Scientist: Let's start with how the starting design sits on its target, the bacterial single-stranded DNA-binding protein, which coats exposed DNA strands. The binder is a 93-residue minibinder.
Target sequence: MATLNKVILIGNLGADPEIRETAAGNTVAQFSLATNEYRPNGEGTYEEHTEWHRIVLFGQAADTYGRMLSKGDRVFIDGRIQTRTWQDAEGNEHKIREIIAWQVRRLSNGMPAAKAAVNG
Starting binder sequence: DEDEKYKNVNLIIKANNNSLELSASEATKKEVKERLEKMGFTIEELEVLIELFEKYVKEEYYEEHKKLFKDIAEFLKEFLKEAEEEEKKKKKQ

Folding the sequences together gives this model.
């Protein structure tokens, strides 16, 4: 049975990327990405819904984009969904959904949304 | 065939206040085209997406996925031509 796991997102960063290194010395960058959509509200009208995605980059792309990207930047993401499981101190399992990005591209129309508030 | 349904596919595209989620195996070619058109991609976005889907076609092993990717690439190329023509009309008016 053939399966497909592809996610394409165009959205805006919610905050500057966080950059860290794994124990093996590999660079990891993480950031949140907002996408919006109109959904029917059951009343015959539509409401805007914001979906937040946890984006993870590894390696050279993480180093490059982790430093280049800022809150509010508009980006194109090509990646896949990965659900990780971890256990807390009480032994409870938790699931965390991430988008593992194969490509990230900053789009020319991406403007930092938060910078205007500093001036005001 | 526009009435033919894609089966066994999961594809998510979220952009520009819209979403296309082909997580169900029941979307027709016509439905996919209409939903993509409503996403209102810019010319730059269309160019990036066309490049991506042509790459997906080359890399994909399964014919049903190739068909979906080929159809999407064709739709996006149509949208690109329309967007470029519309931009030219605005400049002349």
């Amino acid at each position: 049975m053939a399966t497909l796991n592809k996610v394409i997102l165009i959205g805006n960063l919610g905050a500057d990327p966080e950059i860290r290194e794994t124990a093996a010395g590999n660079t990891v960058a993480q950031f949140s990405l907002a996408t919006n959509e109109y959904r029917p509200n059951g009343e015959g009208t539509y409401e805007e819904h914001t979906e937040w995605h946890r984006i993870v980059l590894f390696g050279q792309a993480a180093d490059t984009y982790g430093r280049m990207l800022s809150k509010g930047d508009r980006v194109f993401i090509d990646g896949r969904i990965q659900t990780r499981t971890w256990q807390d101190a009480e032994g409870n399992e938790h699931k965390i959904r991430e988008i593992i990005a194969w490509q990230v591209r900053r789009l020319s129309n991406g403007m930092p949304a938060a910078k205007a508030a500093v001036n005001g | 065939d526009e009435d033919e349904k894609y089966k066994n596919v999961n594809l998510i595209i979220k952009a520009n206040n819209n979403s296309l989620e082909l997580s169900a195996s029941e979307a027709t070619k016509k439905e996919v085209k209409e939903r993509l058109e409503k996403m209102g991609f810019t010319i730059e976005e269309l160019e990036v997406l066309i490049e991506l889907f042509e790459k997906y076609v080359k890399e994909e092993y399964y014919e049903e996925h190739k068909k979906l990717f080929k159809d999407i690439a064709e739709f996006l190329k149509e949208f690109l031509k329309e967007a470029e023509e519309e931009e030219k009309k605005k400049k002349k008016q």

Colleague: Nothing here comes from a binding experiment; structures and outcomes alike are computed. In the model, the binder's first strand, Leu11 to Ala15, runs along target residues Lys6 to Ile10, with backbone hydrogen bonds from Ile12 and Lys14. Its second helix covers target Ile8, Phe76 and Asp78, and has salt bridges from Glu45 to Arg74 and Glu51 to Arg105. Further along, Tyr62, His65 and Phe69 lie near target residues Ala2 to Lys6.

Scientist: The first candidate combines E45K, L49S and L52M on helix 2. Glu45 packs on target Ile10 and pairs with Arg74, Leu49 packs on Phe76, and Leu52 touches Ile8, Phe76 and Asp78. Verdict?

Colleague: Detrimental, by prediction, and the incumbent stays. The model gives no trustworthy placement for the new side chains. Lys45 would set positive charge against target Arg74, a likely problem, but the three substitutions can't be separated.

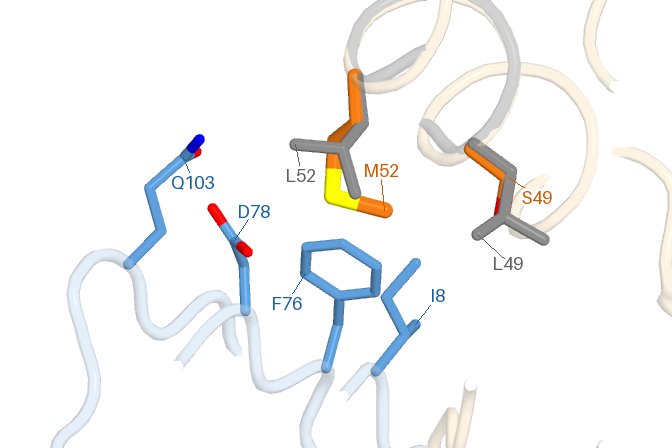
L49S and L52M near target Ile8, Phe76, Asp78 and Gln103, laid onto the earlier design's pose, with old side chains gray, new ones orange and target residues blue. Dashes in these pictures mark polar contacts in a single prediction; the discussion ignores those that don't recur across predictions.

Scientist: Next, N18Y with S19T on strand 2. Asn18 has a backbone hydrogen bond with target Asn36, and Ser19 hydrogen-bonds to Glu37. True or false: this candidate outperforms the incumbent?

Colleague: False; the two are predicted to tie, so neither substitution is kept. Tyr18 makes only slight contact with Asn36, while Thr19 keeps the bond to Glu37, probably because it retains serine's hydroxyl.

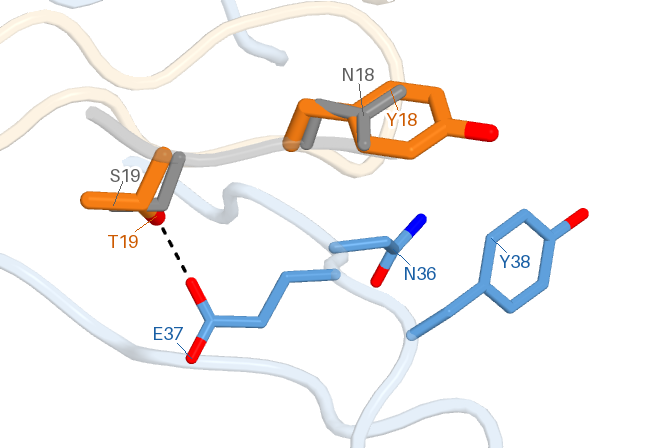
N18Y and S19T beside target Asn36, Glu37 and Tyr38.

Scientist: Quick sanity check on K55R, alone on helix 2, where Lys55 just grazes target Gln103: gain, loss, or wash?

Colleague: A wash, by prediction, and Lys55 stays. Arg55 grazes Gln103 in the same way. The positive charge is unchanged, which likely explains the tie.

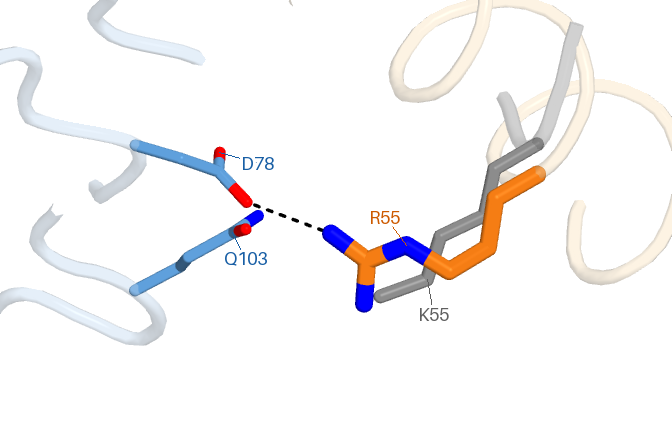
K55R near target Asp78 and Gln103.

Scientist: If we introduce V9A, N17G and N18Y together, should we expect improvement? Val9 packs on target Leu4. Asn17 packs on Asn36 and Tyr38 and bonds to both through its backbone, and Asn18 has its backbone bond with Asn36.

Colleague: Yes, the model expects a plain improvement, and all three carry forward into a new incumbent. Ala9 only grazes Leu4, Gly17 keeps its backbone bonds, and Tyr18 now packs on target Tyr38, while Ser19 loses its bond to Glu37. An aromatic contact between tyrosines may help, but credit can't be assigned within the trio.

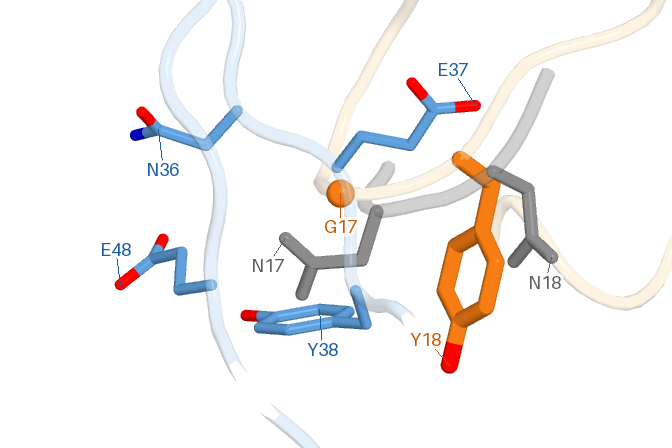
N17G and N18Y near target Asn36, Glu37, Tyr38 and Glu48.

Scientist: Verdict on E85K? Glu85 sits on helix 3 with no steady target contact.

Colleague: Neutral, by prediction, so Glu85 remains. Lys85 has no steady contact either; reversing a charge that far from the target probably matters little.

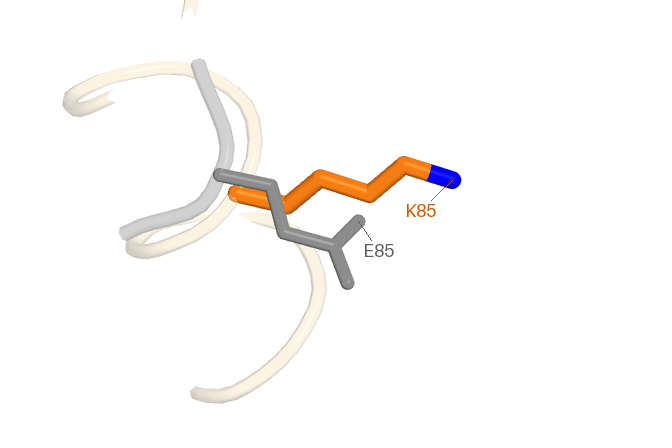
E85K, with no target residue close enough to be drawn.

Scientist: True or false: F41V plus A83G beats the incumbent? Phe41, in a loop, packs on target Ile10; Ala83, on helix 3, has no steady contact.

Colleague: False; it is predicted to underperform, and both originals stay. Neither new residue is placed reliably. Valine offers Ile10 a smaller greasy surface than phenylalanine, a possible cause, though A83G could also contribute.

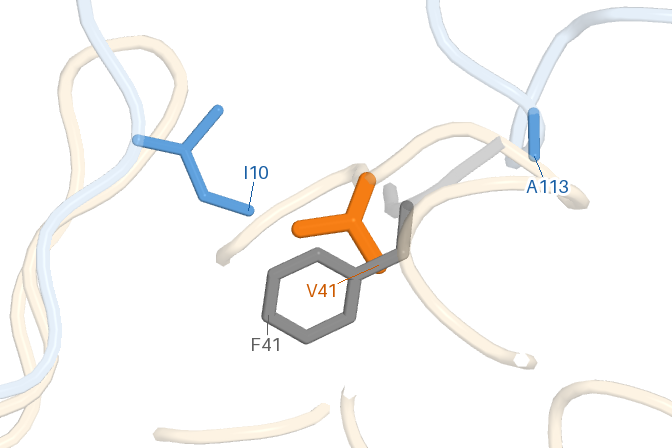
F41V near target Ile10 and Ala113.

Scientist: A15V with Y62F: gain, loss, or wash? Ala15, on strand 1, packs on target Ile10, and Tyr62, in a loop, packs on Ala2.

Colleague: A loss, by prediction, so Ala15 and Tyr62 stay. The model can't place either replacement with confidence. Valine's extra bulk may crowd the strand, but the pair leaves the cause open.

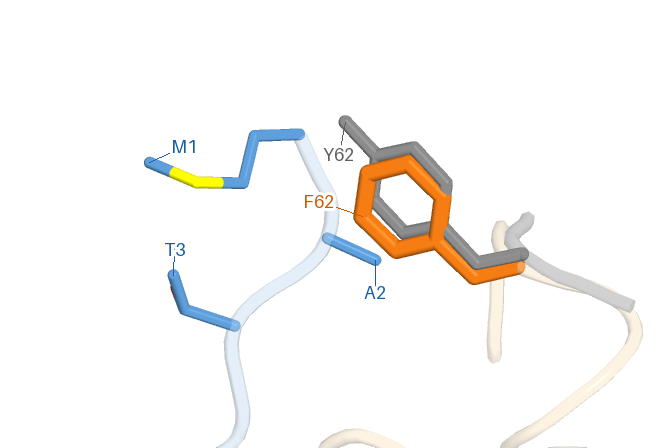
Y62F near target Met1, Ala2 and Thr3.

Scientist: Should we expect L11E and Y18T to improve the binder? Leu11 packs on target Lys6 from strand 1, and Tyr18 packs on target Tyr38.

Colleague: No, expect a steep decline in the model; the incumbent stands. Neither new side chain has a dependable position. Glu11 could in principle attract Lys6, so charge alone doesn't account for this. Losing two large nonpolar or aromatic surfaces at once is a likelier reason.

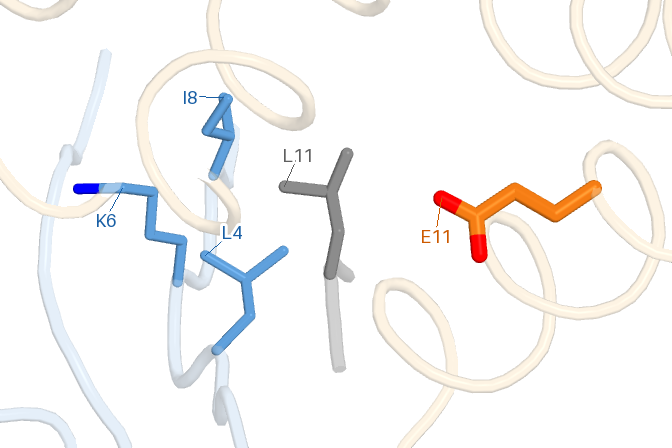
L11E near target Leu4, Lys6 and Ile8, laid onto the earlier design's pose.

Scientist: Verdict on L49K with Y62F? In the incumbent, Leu49 packs on target Ile8 and Phe76, and Tyr62 on Ala2.

Colleague: Strongly detrimental, by prediction, and neither is adopted. Both replacements lack a reliable pose. A charged lysine is a poor match for greasy Ile8 and Phe76, which may explain much of the drop, although Y62F is not isolated.

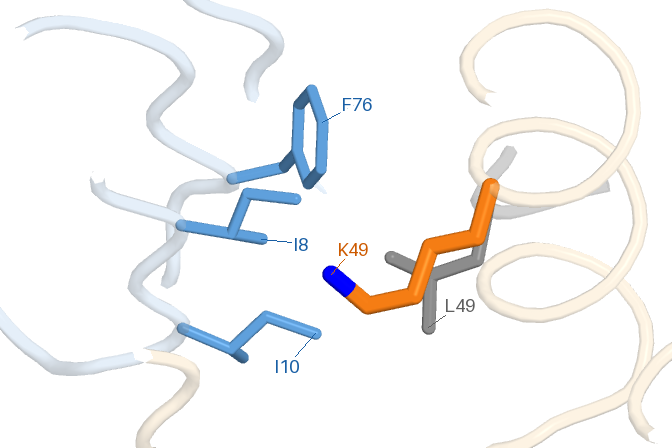
L49K near target Ile8, Ile10 and Phe76.

Scientist: True or false: I12P plus E51Q outperforms the incumbent? Ile12 packs on target Val7 and has backbone bonds with Lys6 and Ile8; the binder's Glu51 forms a salt bridge with Arg105.

Colleague: False; it is predicted to fall far behind, so both originals stay. The model finds no convincing placement for Pro12 or Gln51. Proline lacks the backbone N–H that strand pairing commonly uses, a likely source of trouble, while glutamine also gives up the charge facing Arg105.

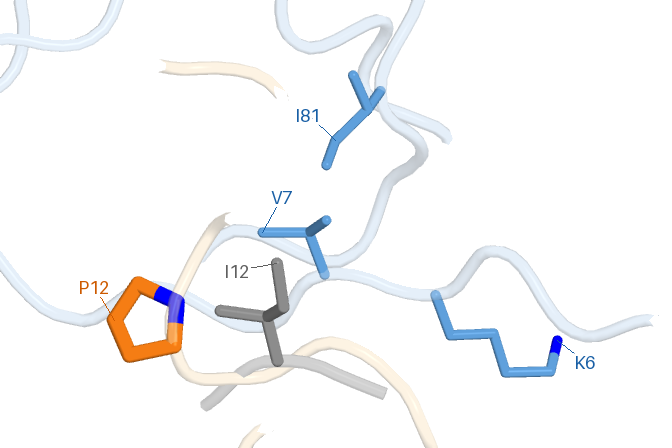
I12P near target Lys6, Val7 and Ile81, laid onto the earlier design's pose.

Scientist: Quick check on A9L with E45A: gain, loss, or wash? Ala9 grazes target Leu4, and Glu45 packs on Ile10 and pairs with Arg74.

Colleague: A loss, by prediction; Ala9 and Glu45 remain. Neither new residue settles into a credible position. Alanine can't pair with Arg74, which may be costly, but A9L could share the blame.

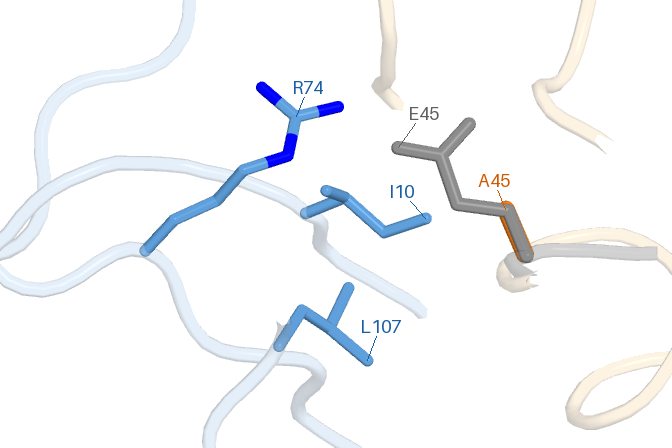
E45A near target Ile10, Arg74 and Leu107.

Scientist: If we introduce T42S and H65Y, is improvement expected? Thr42, in a loop, grazes target Met111. His65, on helix 3, packs on Ala2, Thr3 and Leu4.

Colleague: Yes, a plain improvement is predicted, and both join the incumbent. Ser42 has no steady contact. Tyr65 still packs on Thr3 and Leu4, and its side chain hydrogen-bonds to the backbone of Ala2. Tyrosine's pairing of an aromatic ring with a hydroxyl probably suits this spot, though the two changes were made together.

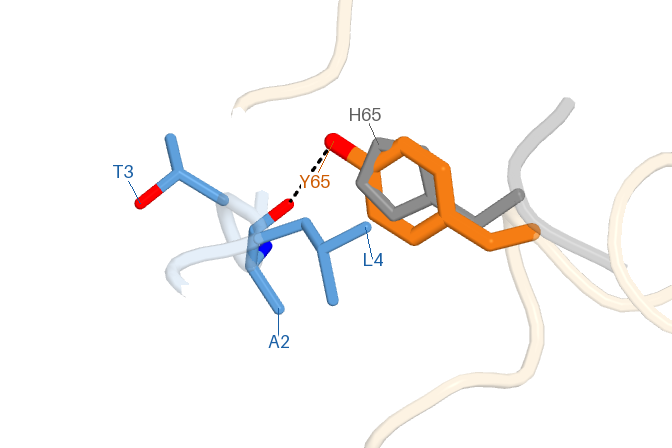
H65Y near target Ala2, Thr3 and Leu4.

Scientist: Verdict on A9R, Y18L and Y56K? Ala9 packs on target Leu4, Tyr18 on target Tyr38, and Tyr56, on helix 2, packs on Lys6 and hydrogen-bonds to Asp78.

Colleague: Strongly detrimental, by prediction, and none is kept. All three new side chains lack a confident placement. Lys56 would bring positive charge close to target Lys6, a plausible problem even with Asp78 nearby, but the trio can't be untangled.

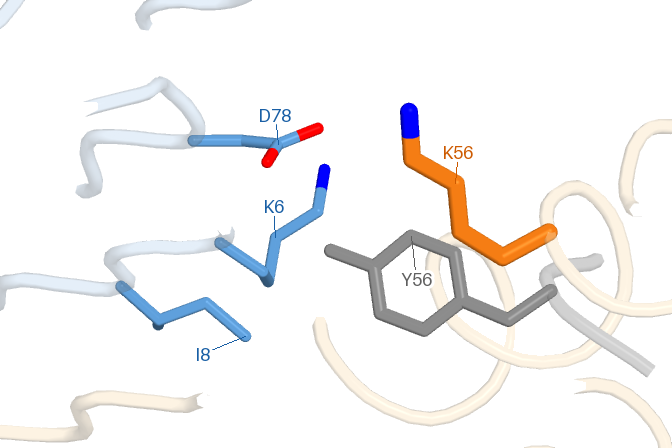
Y56K near target Lys6, Ile8 and Asp78.

Scientist: True or false: L52T alone outperforms the incumbent? Leu52 packs on target Ile8, Phe76 and Asp78.

Colleague: True; it is predicted to be plainly better, and Thr52 carries forward. Oddly, Thr52 packs only on Phe76, so contacts don't explain the gain. With a single substitution, though, the predicted benefit belongs to L52T itself.

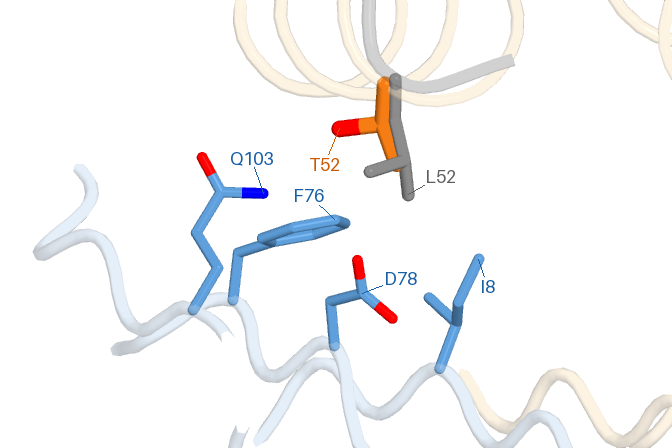
L52T near target Ile8, Phe76, Asp78 and Gln103.

Scientist: Y62D with K92S: gain, loss, or wash? Tyr62 now packs on target Leu4 and hydrogen-bonds to Lys6, while Lys92, near the end of helix 3, has no steady contact.

Colleague: A plain gain, by prediction, and both enter the incumbent. Asp62 packs on Ala2, and Ser92 still touches nothing steadily. The listed contacts shrink, so they don't explain the result, and neither substitution can claim it.

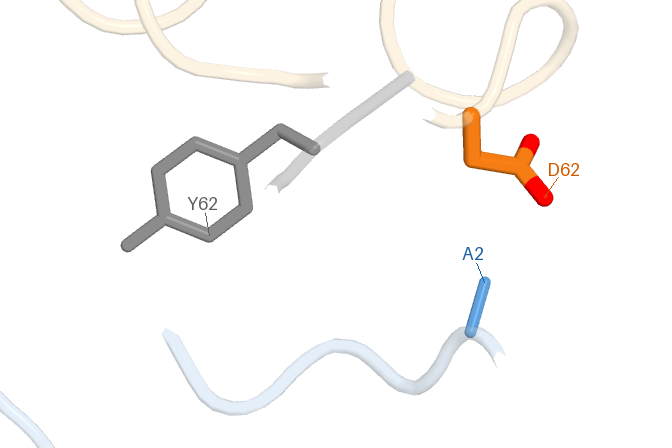
Y62D near target Ala2, with the old binder laid onto the new pose.

Scientist: Should we expect E85K to help in this updated background? Glu85 still has no steady target contact.

Colleague: No, the model expects no meaningful change, so Glu85 stays. Lys85 makes no steady contact here either, and distance from the target again seems the simplest reason.

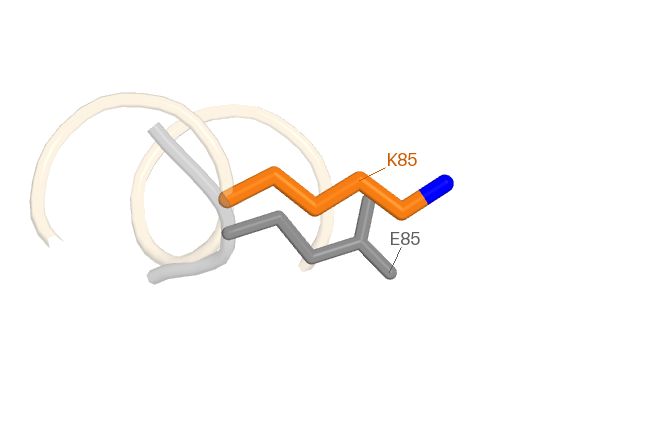
E85K in the updated design, with no target residue close enough to be drawn.

Scientist: Verdict on Y56F, F69H and F79Y? Tyr56 packs on target Lys6, Ile8 and Asp78 and hydrogen-bonds to Asp78. Phe69 packs on Leu4 and Lys6, and Phe79 has no steady contact.

Colleague: Neutral, by prediction, and the incumbent is unchanged. Phe56 keeps the packing but loses the hydrogen bond, His69 keeps both its contacts, and Tyr79 still has none. Retaining an aromatic ring at all three positions may be why little changes.

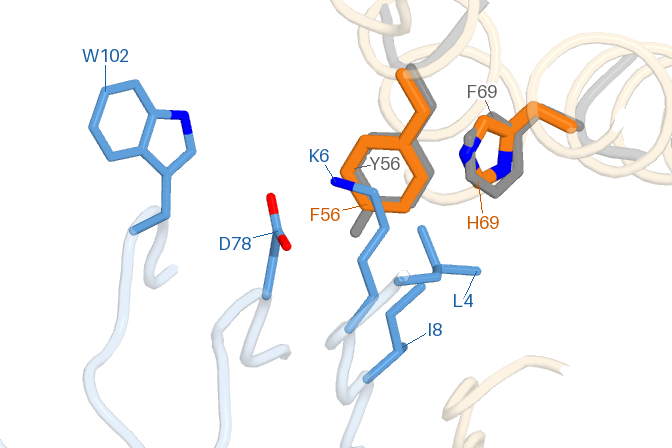
Y56F and F69H near target Leu4, Lys6, Ile8, Asp78 and Trp102.

Scientist: True or false: N10A, G17N and V48A together beat the incumbent? Asn10 has a backbone bond with target Lys6, Gly17 has backbone bonds with Asn36 and Tyr38, and Val48 packs on Phe76 and Arg105.

Colleague: False; the candidate is predicted to be worse, and none is adopted. Yet every one of those contacts persists, Asn17 adds packing on Tyr38, and Thr52 gains contact with Asp78. The contacts don't explain the decline, and the culprit is unidentified.

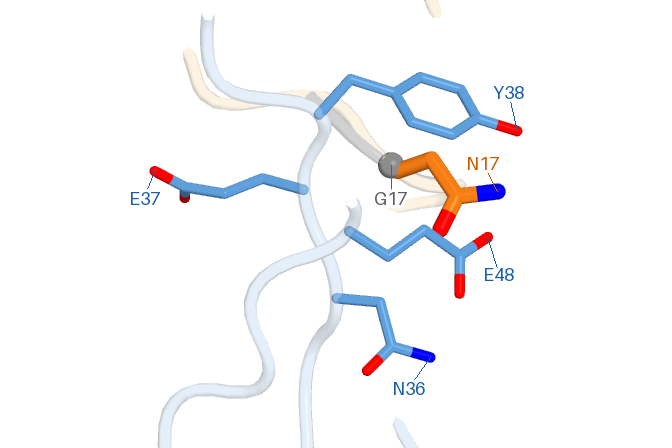
G17N near target Asn36, Glu37, Tyr38 and Glu48.

Scientist: K14Y with E82G: gain, loss, or wash? Lys14 has backbone bonds with target Ile8 and Ile10, packs on Leu9, Thr35 and His53, and forms a salt bridge with the target's Glu51. Glu82, on helix 3, has no steady contact.

Colleague: A loss, by prediction, so Lys14 and Glu82 stay. Tyr14 keeps the backbone bonds and the packing but not the salt bridge, and Gly82 grazes Ala117. Losing the charge partner for target Glu51 is a reasonable suspect, with E82G unresolved.

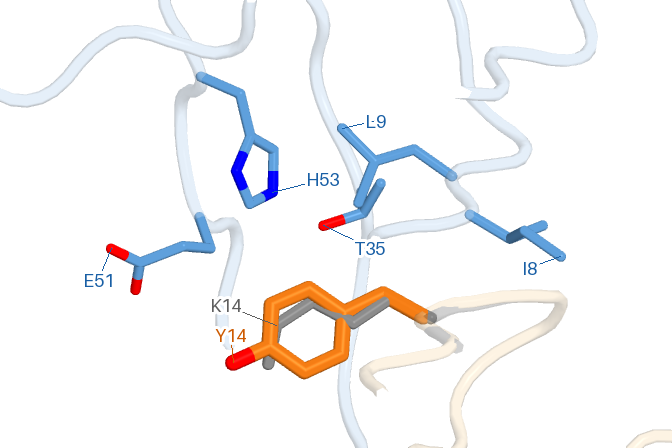
K14Y near target Ile8, Leu9, Thr35, Glu51 and His53.

Scientist: So which design stands as the overall best?

Colleague: The incumbent after Y62D and K92S. Relative to the start it carries V9A, N17G, N18Y, T42S, L52T, Y62D, H65Y and K92S. It is predicted to be far better than the starting design, with a confidently modelled interface.
Best design sequence: DEDEKYKNANLIIKANGYSLELSASEATKKEVKERLEKMGFSIEELEVLIETFEKYVKEEYDEEYKKLFKDIAEFLKEFLKEAEEEEKKKKSQ

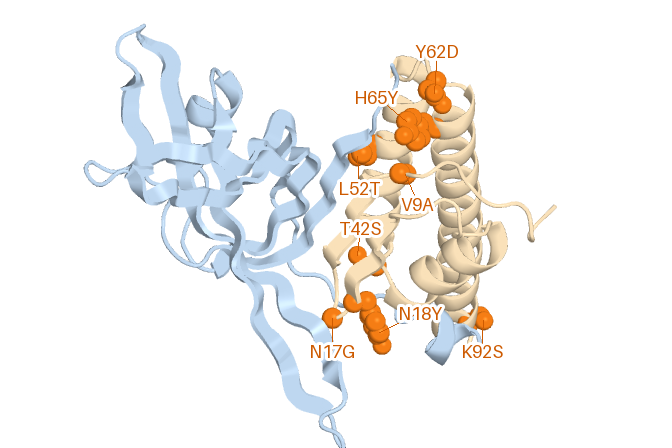
The whole final complex, with the target pale blue, the binder pale orange and the side chains that differ from the start shown as orange spheres.

Scientist: What does this target want from a binder?

Colleague: The predictions favor a strand paired with target residues Lys6 to Ile10. Leu11, Ile12, Ile13 and Ala15 give it a mostly nonpolar face, and Lys14 adds a positive charge for target Glu51. Proline at 12 and glutamate at 11 are best avoided, though both were tried alongside other changes.

On helix 2, keep nonpolar Leu49 against Ile8 and Phe76; candidates with serine or lysine there fare worse. Keep acids at 45 and 51 to face Arg74 and Arg105. Position 52 is the clearest lesson: threonine alone is predicted to improve on leucine, so more greasy surface isn't always better. Position 56 seems to want an aromatic ring, since phenylalanine appears in a tie and lysine in a steep loss.

Toward target Ala2 to Leu4, the favored design has Tyr65, Asp62 and a small Ala9, while Phe69 supplies an aromatic contact that histidine may replace. Near target Tyr38, it pairs Gly17 with Tyr18. Those gains came in combinations, so their individual shares remain uncertain. Lys55 tolerates arginine, and Glu85, away from the target, tolerates lysine; neither swap is predicted to gain anything.